Engineer: The site on this target mixes two kinds of chemistry. Helices offer greasy side chains, and the loops beside them carry several positive charges. A binder has to bury the first without leaving the second unanswered. The partner here is a nanobody, and both chains are numbered sequentially from their first residue.

Target, a Knr4/Smi1-like domain-containing protein from Chitinophaga: MAYLDFIKNYLPRLSKARGCTEEEIIQLEQKHQLRLPAAYKEYLRLFGKNTGGLLEGFYTTIDEVEQNAATIEFDMVNTEHSHQFKIAPGMFFFGQWQGTVLYFICDGNENPPVYMVESLDDIVQYTNTFTDFVRAEGL

Starting nanobody: QVQLVESGGGLVQAGGSLRLSCAASGFTSEGLIMYWYRQAPGKEREWVAAILLLLGLTEYADSVKGRFTISRDNAKNTVYLQMNSLKPEDTAVYYCYVDFDGDYWGQGTQVTVSA

Predicted structure:
């Protein structure tokens, strides 16, 4: 079953899109000690190396996700003690916006809700599924 | 190292059919979109069809919808274009194309549709 079937309407515009290999996705899962949702892995297989313009400004290529992860780790260690947000096992941050909004999904659901965190304090469910996020914010 | 080789072109009467093949090598096809384009004499190269190799999703130019079908065989790393109900205006050199760290085009295969 295709989670991102709607992209067929944009194929002429996405010629530069390039996905991750299976090995790169496995290495990502191993590094983060989690099993990534199927919808998100489908996204990486299609767009993980070059989005072709999809989700412009969300920094969602595999290299950008790793860069974002390092930034989040730094901020959690160096942010002052007042924030209530804690990273929990199974949370995976796949994108960000302007360095201030973080987007994450959780393992355990193959097409999970997308959550956003603004200011490391407020967690809000942003979309009901990962597919909905890509559709709403994509192009 | 990326290579695309088209085959299957030829001369056919209007209303006839042809099946083109594009054999690809030199890359892993994770998440790639492969395309057919065509170029008639004196005209710009135009997009014909696209297929997302991983999922088999397809899209077509309006001029060929309902007549042409793009498909793939991932085990053979090959993309096909089945062309039915051919018209003289389909006469062109047909190219397969992929963007894989750069633009790669096949050498083209001539399709000629006689009235």
């Amino acid at each position: 079953m295709a989670y991102l079937d709607f992209i067929k309407n944009y194929l002429p515009r996405l010629s530069k899109a390039r996905g991750c290999t299976e090995e790169e996705i496995i290495q990502l899962e191993q590094k983060h000690q989690l099993r990534l949702p199927a919808a998100y892995k489908e996204y990486l297989r299609l767009f993980g190396k070059n989005t072709g313009g999809l989700l412009e400004g969300f920094y969602t290529t595999i290299d950008e996700v790793e860069q974002n992860a390092a930034t989040i780790e730094f901020d959690m260690v160096n942010t002052e003690h007042s924030h209530q947000f804690k990273i929990a096992p199974g949370m995976f941050f796949f994108g960000q916006w302007q360095g201030t909004v973080l987007y994450f999904i959780c393992d355990g659901n193959e097409n999970p809700p997308v959550y956003m965190v603004e200011s490391l304090d407020d967690i809000v469910q942003y979309t009901n599924t990962f597919t909905d996020f890509v559709r709403a914010e994509g192009l | 190292q990326v290579q695309l080789v088209e085959s299957g072109g030829g001369l056919v009467q209007a209303g006839g059919s042809l099946r083109l093949s594009c054999a690809a090598s030199g890359f892993t096809s994770e998440g790639l979109i492969m395309y057919w384009y065509r170029q008639a004499p004196g005209k710009e190269r135009e997009w014909v069809a696209a297929i997302l190799l991983l999922l088999g999703l397809t899209e077509y130019a309006d001029s060929v919808k309902g007549r042409f079908t793009i498909s793939r065989d991932n085990a053979k790393n090959t993309v096909y274009l089945q062309m039915n109900s051919l018209k003289p205006e389909d006469t062109a050199v047909y190219y397969c194309y992929v963007d894989f760290d750069g633009d790669y085009w096949g050498q083209g295969t001539q399709v000629t549709v006689s009235a």

What does the starting design do at this site?

Analyst: Its CDR2 leucines cover the helices: binder Leu52 sits on target Ile7 and Leu46, and binder Leu57 on target Asp5 and Lys8. Binder Tyr35, in CDR1, hydrogen-bonds to the backbone of target Leu11 and Ser15. In CDR3, binder Asp99 and Asp101 form salt bridges with target Lys16 and Arg18. All of this, outcomes included, is computed from predicted structures and judged at the interface; nothing is measured.

Engineer: The first candidate changes CDR1, Leu32 to His. How does it fare?

Analyst: It is predicted to be deleterious, so the starting design remains the incumbent. The original leucine only grazes target Ala17 and Arg18, while the histidine settles against Arg18. More contact doesn't help here, perhaps because a polar ring that can carry positive charge is a poor neighbor for an arginine.

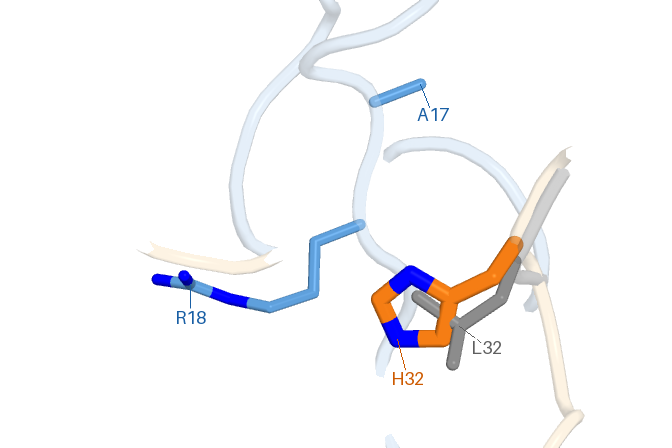
Leu32 to His, with the old side chain in gray, the new one in orange and target residues Ala17 and Arg18 in blue. Here and below, any dashes link polar atoms that lie close in one sampled model; some don't hold up in repeat predictions, and the text doesn't count them.

Engineer: Next is Glu59 to Leu, at the far end of CDR2. The glutamate lies near target Lys8, Asn9 and Leu11.

Analyst: This mutation is predicted to be strongly deleterious, and the incumbent stands. The glutamate makes only light contact with those three residues, yet with leucine there the model no longer settles on a trustworthy placement of the binder. Losing a negative charge close to Lys8 may contribute, but such slight contacts don't account for so large a drop.

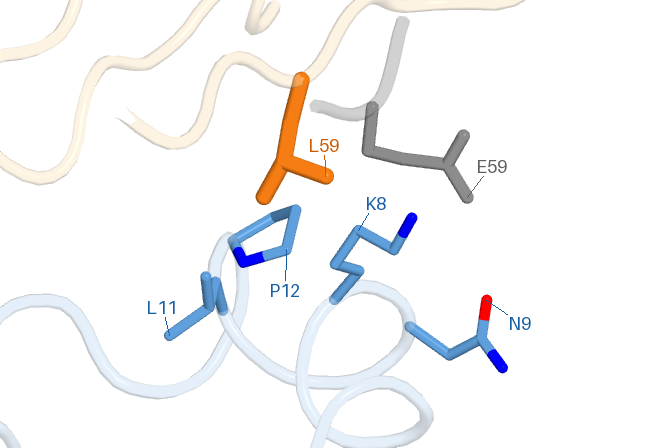
Glu59 to Leu, shown with target residues Lys8, Asn9, Leu11 and Pro12.

Engineer: Back in CDR1, Gly31 to Ser adds a small polar side chain. The glycine has a backbone-to-backbone hydrogen bond with target Arg45.

Analyst: The prediction is beneficial, and Ser31 is carried forward in a new incumbent. The hydrogen bond with Arg45 is no longer seen, and the serine rests against target Leu46 instead. A plausible reading is that a small side chain fills space the glycine leaves empty.

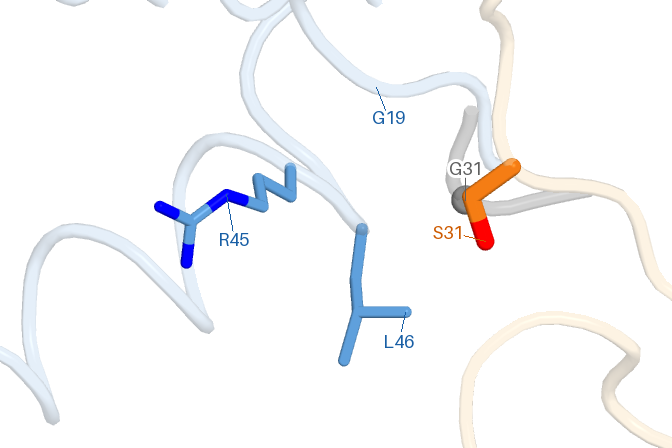
Gly31 to Ser, shown with target residues Gly19, Arg45 and Leu46.

Engineer: Now CDR3: Asp99 to Leu. That aspartate faces target Ser15 and Lys16.

Analyst: Strongly deleterious, by prediction, so Asp99 stays. The aspartate touches both residues and forms a salt bridge with Lys16. Leucine can't form one, and the modelled complex loses its confident arrangement. The likely reason is an unpaired lysine charge facing a greasy side chain.

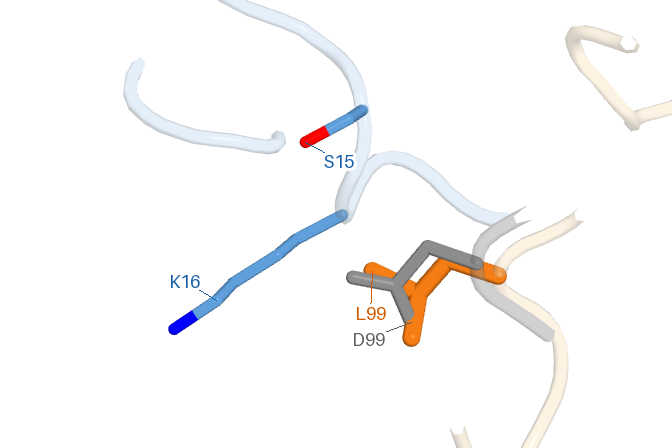
Asp99 to Leu, shown with target residues Ser15 and Lys16.

Engineer: Position 31 again, this time Ser31 to Gln, which is still polar and uncharged but longer.

Analyst: That one is predicted to be strongly deleterious, and Ser31 is retained. The serine's contact with target Leu46 gives way to a glutamine contact with target Gly19. Further along, binder Glu59 gains contact with target Lys8 while binder Leu57 loses it. Since polarity is preserved, the extra size is the likelier problem.

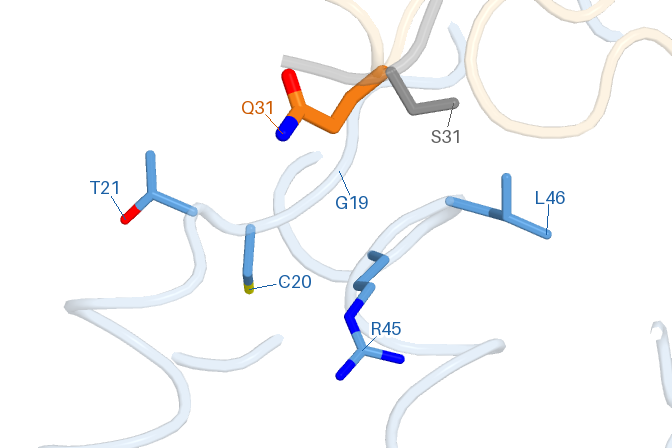
Ser31 to Gln, shown with target residues Gly19, Cys20, Thr21, Arg45 and Leu46.

Engineer: And Phe100 to His, in CDR3? The phenylalanine lies beside target Arg18.

Analyst: Predicted to be neutral, so the incumbent keeps its phenylalanine. That ring makes only faint contact with Arg18, and the histidine holds no lasting contact with the target at all. Little is lost because little was there, it seems.

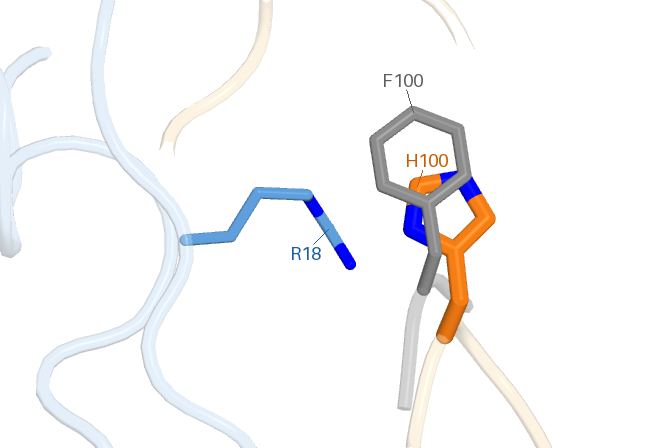
Phe100 to His, shown with target residue Arg18.

Engineer: Leu57 to Ile, in CDR2, keeps the side chain greasy and the same size, and only moves the branch point.

Analyst: Even so, it is predicted to be strongly deleterious, and Leu57 stays. Leucine touches target Asp5 and Lys8; isoleucine keeps only Lys8. Binder Leu54 also loses target Leu46. The changed side-chain shape may matter, though these modest losses don't fully explain the size of the drop.

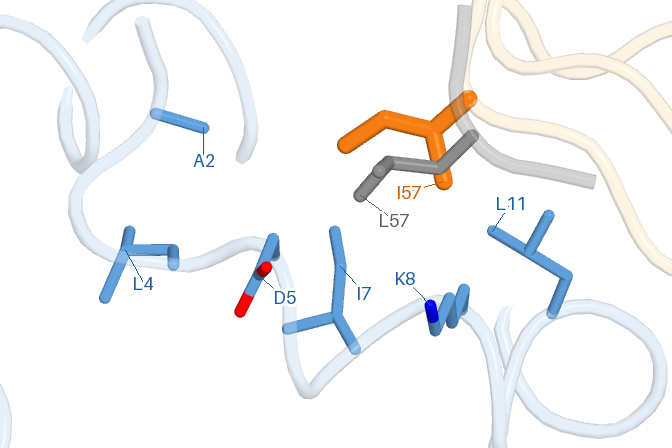
Leu57 to Ile, shown with target residues Ala2, Leu4, Asp5, Ile7, Lys8 and Leu11.

Engineer: In CDR1, Glu30 to Asn removes a negative charge. In the incumbent, that glutamate pairs with target Arg18.

Analyst: The mutation is predicted to be neutral and isn't adopted. The salt bridge with Arg18 disappears, and the asparagine finds no stable partner on the target. Apparently this particular charge pair adds little, perhaps because other binder acids lie near the same arginine.

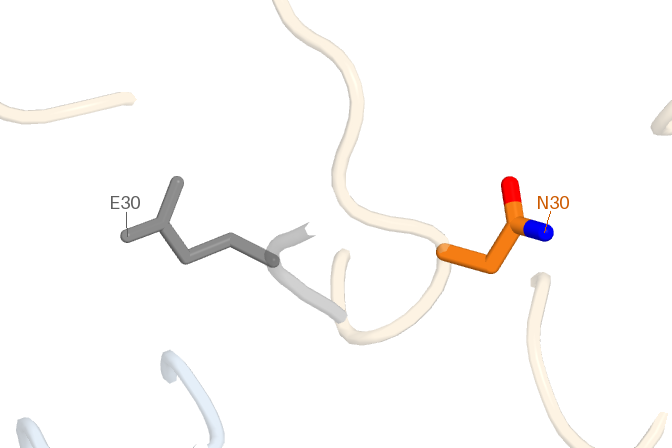
Glu30 to Asn, with the old binder laid onto the new pose and no target residue close enough to be drawn.

Engineer: Leu55 to Tyr swaps a CDR2 leucine for a larger aromatic that also has a hydroxyl. The leucine sits on target Glu42 and Leu46.

Analyst: Here the prediction is beneficial, and Tyr55 joins Ser31 in the incumbent. Tyrosine keeps both contacts and adds target Met1. Elsewhere, binder Tyr35 gains target Pro12 and binder Glu59 gains Lys8, while binder Leu54 gives up Leu46. A broad aromatic side chain probably covers this mixed patch more fully.

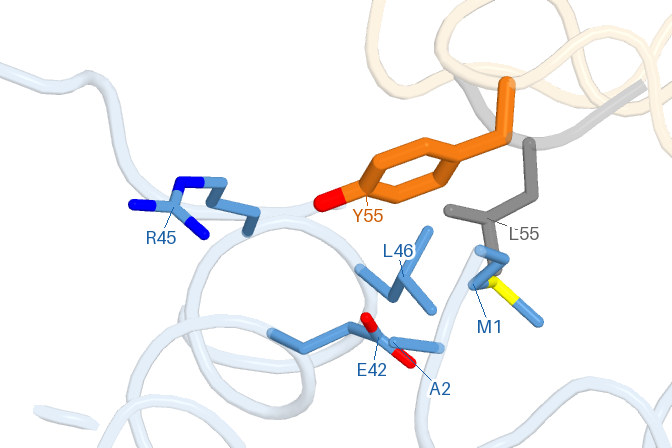
Leu55 to Tyr, shown with target residues Met1, Ala2, Glu42, Arg45 and Leu46.

Engineer: The other tyrosine, in CDR1: Tyr35 to Ile. What happens when its hydroxyl and ring go?

Analyst: It is predicted to be deleterious, so Tyr35 remains. The tyrosine hydrogen-bonds to the backbone of target Leu11 and Ser15 and also lies against Leu11, Pro12 and Ser15. Isoleucine retains only the Pro12 contact. It has no polar group to replace those hydrogen bonds, which is the likeliest cause. Contacts from binder Tyr55 and Leu57 thin out too.

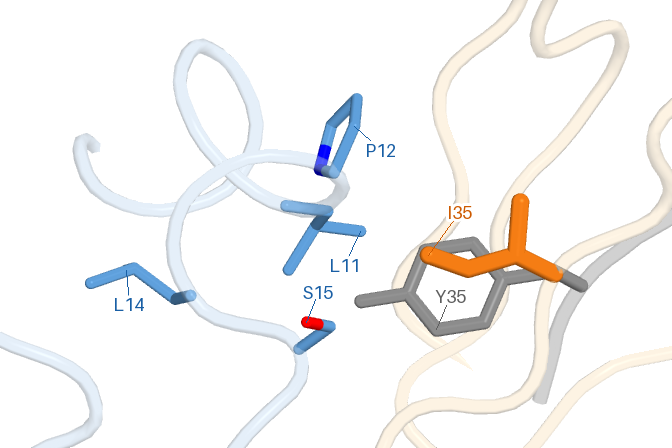
Tyr35 to Ile, shown with target residues Leu11, Pro12, Leu14 and Ser15.

Engineer: Position 100 returns with Phe100 to Asp, a negative charge in place of an aromatic ring.

Analyst: This candidate is predicted to be beneficial and becomes the incumbent, now with Ser31, Tyr55 and Asp100. The phenylalanine merely lies against target Arg18, whereas the aspartate forms a salt bridge with it. Binder Asp101 gives up its own bridge to that arginine, while binder Thr28 gains a hydrogen bond to it and Ser29 a contact. Opposite charge probably suits Arg18 better than a neutral ring does.

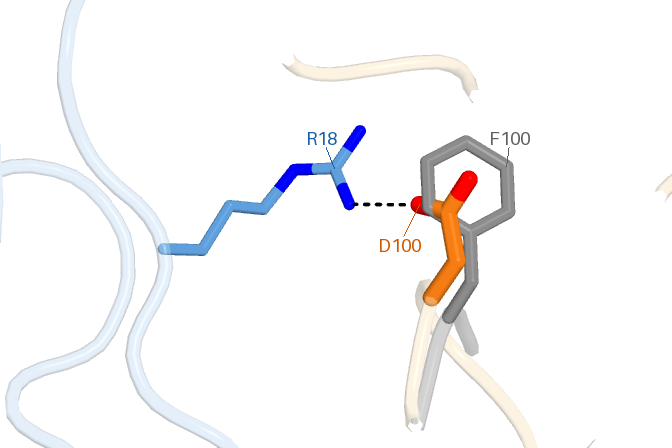
Phe100 to Asp, shown with target residue Arg18.

Engineer: Asp100 to Gly then strips that position of its side chain.

Analyst: Predicted to be deleterious; Asp100 stays. The salt bridge with Arg18 vanishes, leaving only marginal contact with target Lys16 and Arg18. Binder Thr28 loses its hydrogen bond to Arg18 as well, although Asp99 gains one to target Ser15. The missing negative charge is the simplest explanation.

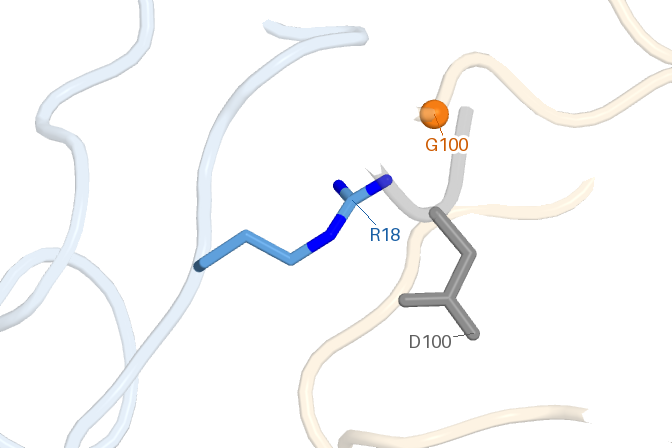
Asp100 to Gly, shown with target residue Arg18.

Engineer: Consider Leu52 to Trp, in the middle of CDR2. The leucine rests on target Leu46, and tryptophan offers far more greasy surface.

Analyst: The mutation is predicted to be strongly deleterious, and the incumbent is unchanged. Yet tryptophan touches much more of the target: Ile7, Leu11, Leu14, Ala17, Leu46 and Phe47. Binder Leu57 loses Ile7 in the process. Contact count alone is clearly no guide here; the side chain may simply be too bulky for this spot.

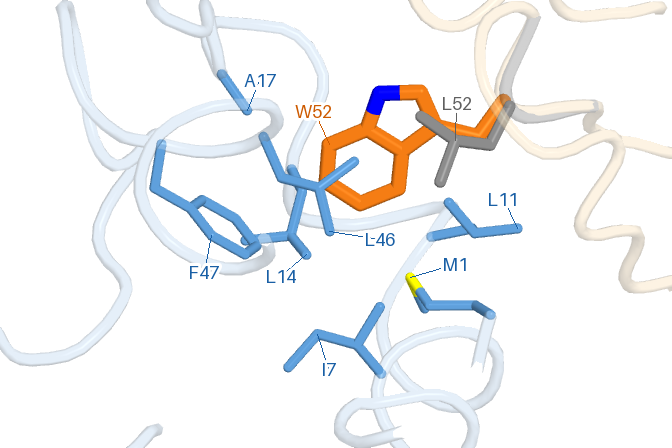
Leu52 to Trp, shown with target residues Met1, Ile7, Leu11, Leu14, Ala17, Leu46 and Phe47.

Engineer: Ser31 to Glu puts a long, negatively charged side chain in CDR1, where the serine now hydrogen-bonds to the backbone of target Gly19.

Analyst: By prediction it is strongly deleterious, so Ser31 holds. The glutamate loses that hydrogen bond and lies against target Leu46. Binder Thr28 also drops its hydrogen bond to Arg18, and binder Leu54 its contact with Arg45. A charged group against a leucine is a poor match, and the added length may hurt as well.

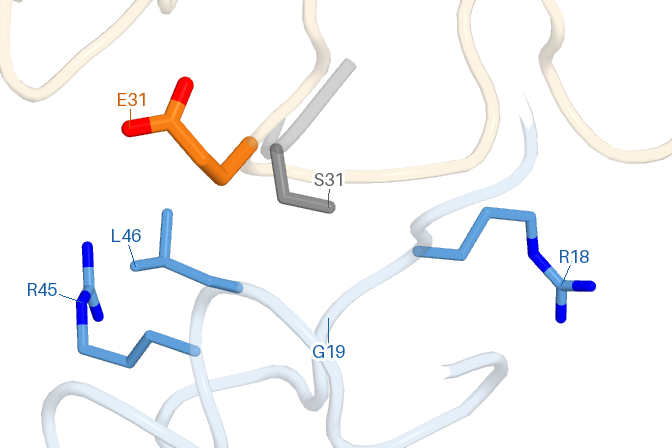
Ser31 to Glu, shown with target residues Arg18, Gly19, Arg45 and Leu46.

Engineer: Tyr55 to Leu restores the starting residue, but in the present background.

Analyst: That reversal is predicted to be deleterious, and Tyr55 is kept. Leucine still touches target Glu42 and Leu46 but loses Met1. Binder Tyr35 loses Pro12 and Glu59 loses Lys8, while Leu54 regains Leu46. The smaller side chain presumably leaves part of the patch uncovered.

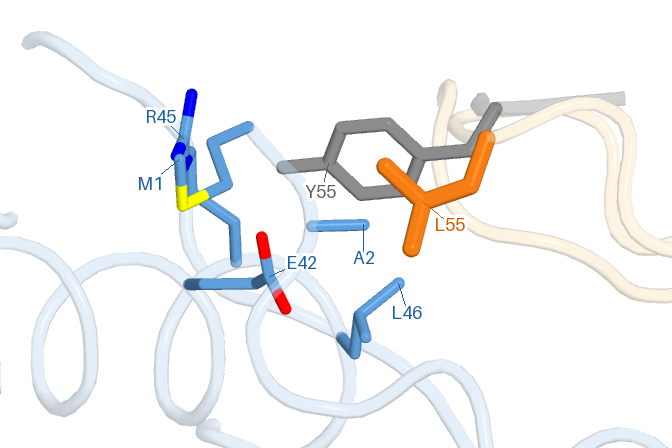
Tyr55 to Leu, shown with target residues Met1, Ala2, Glu42, Arg45 and Leu46.

Engineer: What about Tyr55 to His, a smaller and more polar ring?

Analyst: Also predicted to be deleterious, so the incumbent stands. The histidine leaves Met1, Glu42 and Leu46 altogether. It hydrogen-bonds to the backbone of target Cys20 and touches Thr21, Glu22 and Arg45. Binder Ser29 and Leu54 lose their contacts with Arg18 and Arg45. The new hydrogen bond doesn't seem to repay the lost greasy contact.

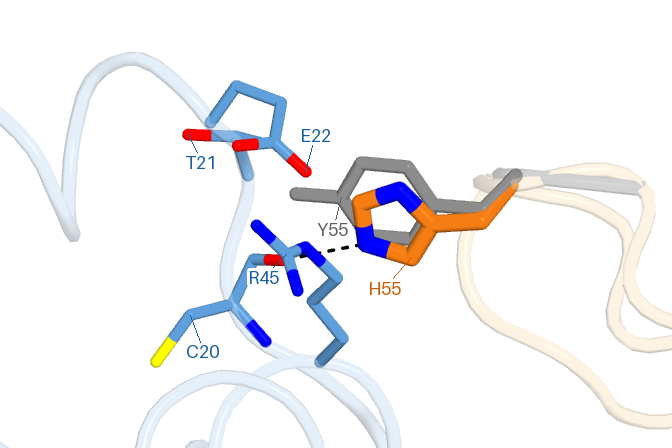
Tyr55 to His, with the old binder laid onto the new pose and target residues Cys20, Thr21, Glu22 and Arg45.

Engineer: Leu52 to Thr tests a smaller, partly polar side chain at the middle of CDR2.

Analyst: The outcome is predicted to be deleterious, and Leu52 remains. Threonine scarcely reaches target Leu46, probably because it is shorter and less greasy. Binder Ile33 loses Leu11, and Thr28 and Ser29 lose Arg18, though Ser31 and Leu32 pick up contact with that arginine.

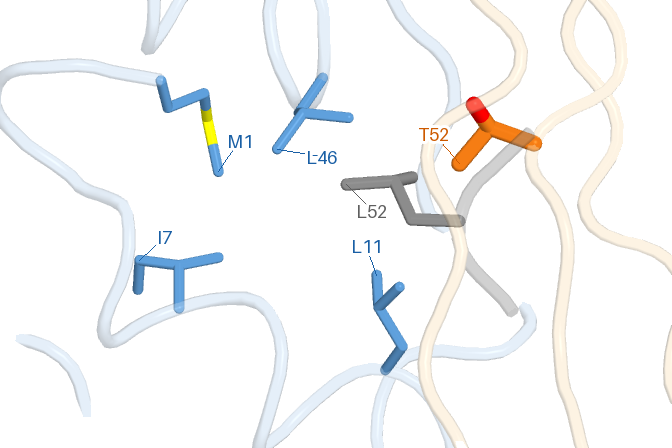
Leu52 to Thr, shown with target residues Met1, Ile7, Leu11 and Leu46.

Engineer: And Leu52 to Asp, which places a charge at the same position?

Analyst: Surprisingly, it is predicted to be neutral, and the incumbent isn't replaced. The aspartate only skims target Leu11 and Leu46. Binder Leu54 gains Leu46, Tyr55 gains Arg45 and Glu59 gains Leu11, which might offset the loss. Why aspartate is tolerated when threonine isn't remains unclear from the contacts.

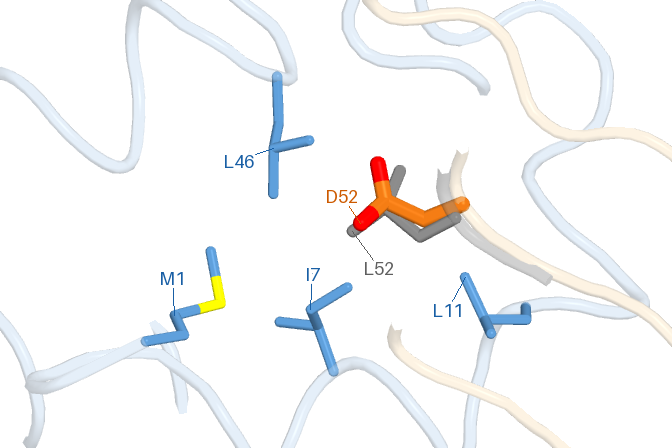
Leu52 to Asp, shown with target residues Met1, Ile7, Leu11 and Leu46.

Engineer: Which design stands at the end, and how does it compare with the start?

Analyst: The best design carries Gly31 to Ser, Leu55 to Tyr and Phe100 to Asp. Together they are predicted to be strongly beneficial relative to the start, and the modelled interface is confident.

Final nanobody: QVQLVESGGGLVQAGGSLRLSCAASGFTSESLIMYWYRQAPGKEREWVAAILLLYGLTEYADSVKGRFTISRDNAKNTVYLQMNSLKPEDTAVYYCYVDDDGDYWGQGTQVTVSA

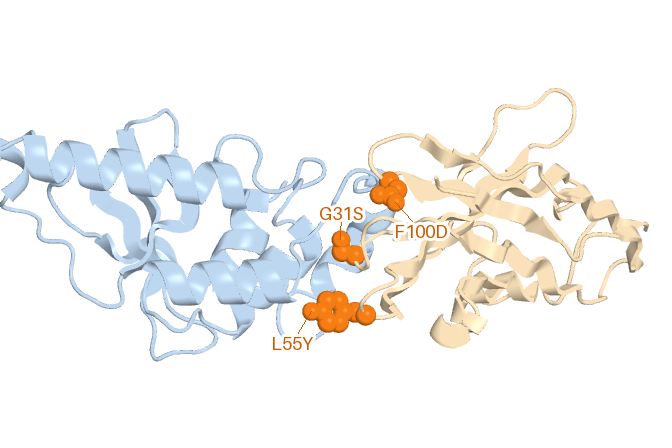
The whole final complex, with the target in pale blue, the binder in pale orange and the side chains that differ from the start as orange spheres.

Engineer: So what does this target want from a binder?

Analyst: The predictions favor acids facing the basic loop. Aspartate at binder position 99 pairs with target Lys16, and at 100 with target Arg18; leucine at 99 and glycine at 100 both fare worse. Not every acid counts equally, since Glu30 can become asparagine at no predicted cost. Glu59 is best kept over leucine, though its light contacts don't show why.

On the helical side, position 55 favors tyrosine, which spans target Met1, Glu42 and Leu46 better than leucine or histidine. Position 57 favors leucine over even isoleucine. Position 35 wants tyrosine, for its hydrogen bonds to the target backbone as well as its ring.

Position 31 favors a small side chain: serine improves on glycine, while glutamine and glutamate are strongly disfavored. Leucine is preferred to histidine at 32. At 52 the lesson is less tidy: leucine is a sound choice, tryptophan and threonine are worse, and aspartate is about equal.

What to avoid, then, is bulk at 31 or 52, greasy replacements for the acids at 59 and 99, and the assumption that more contact means better predicted binding. Whether any of these designs truly binds remains unknown.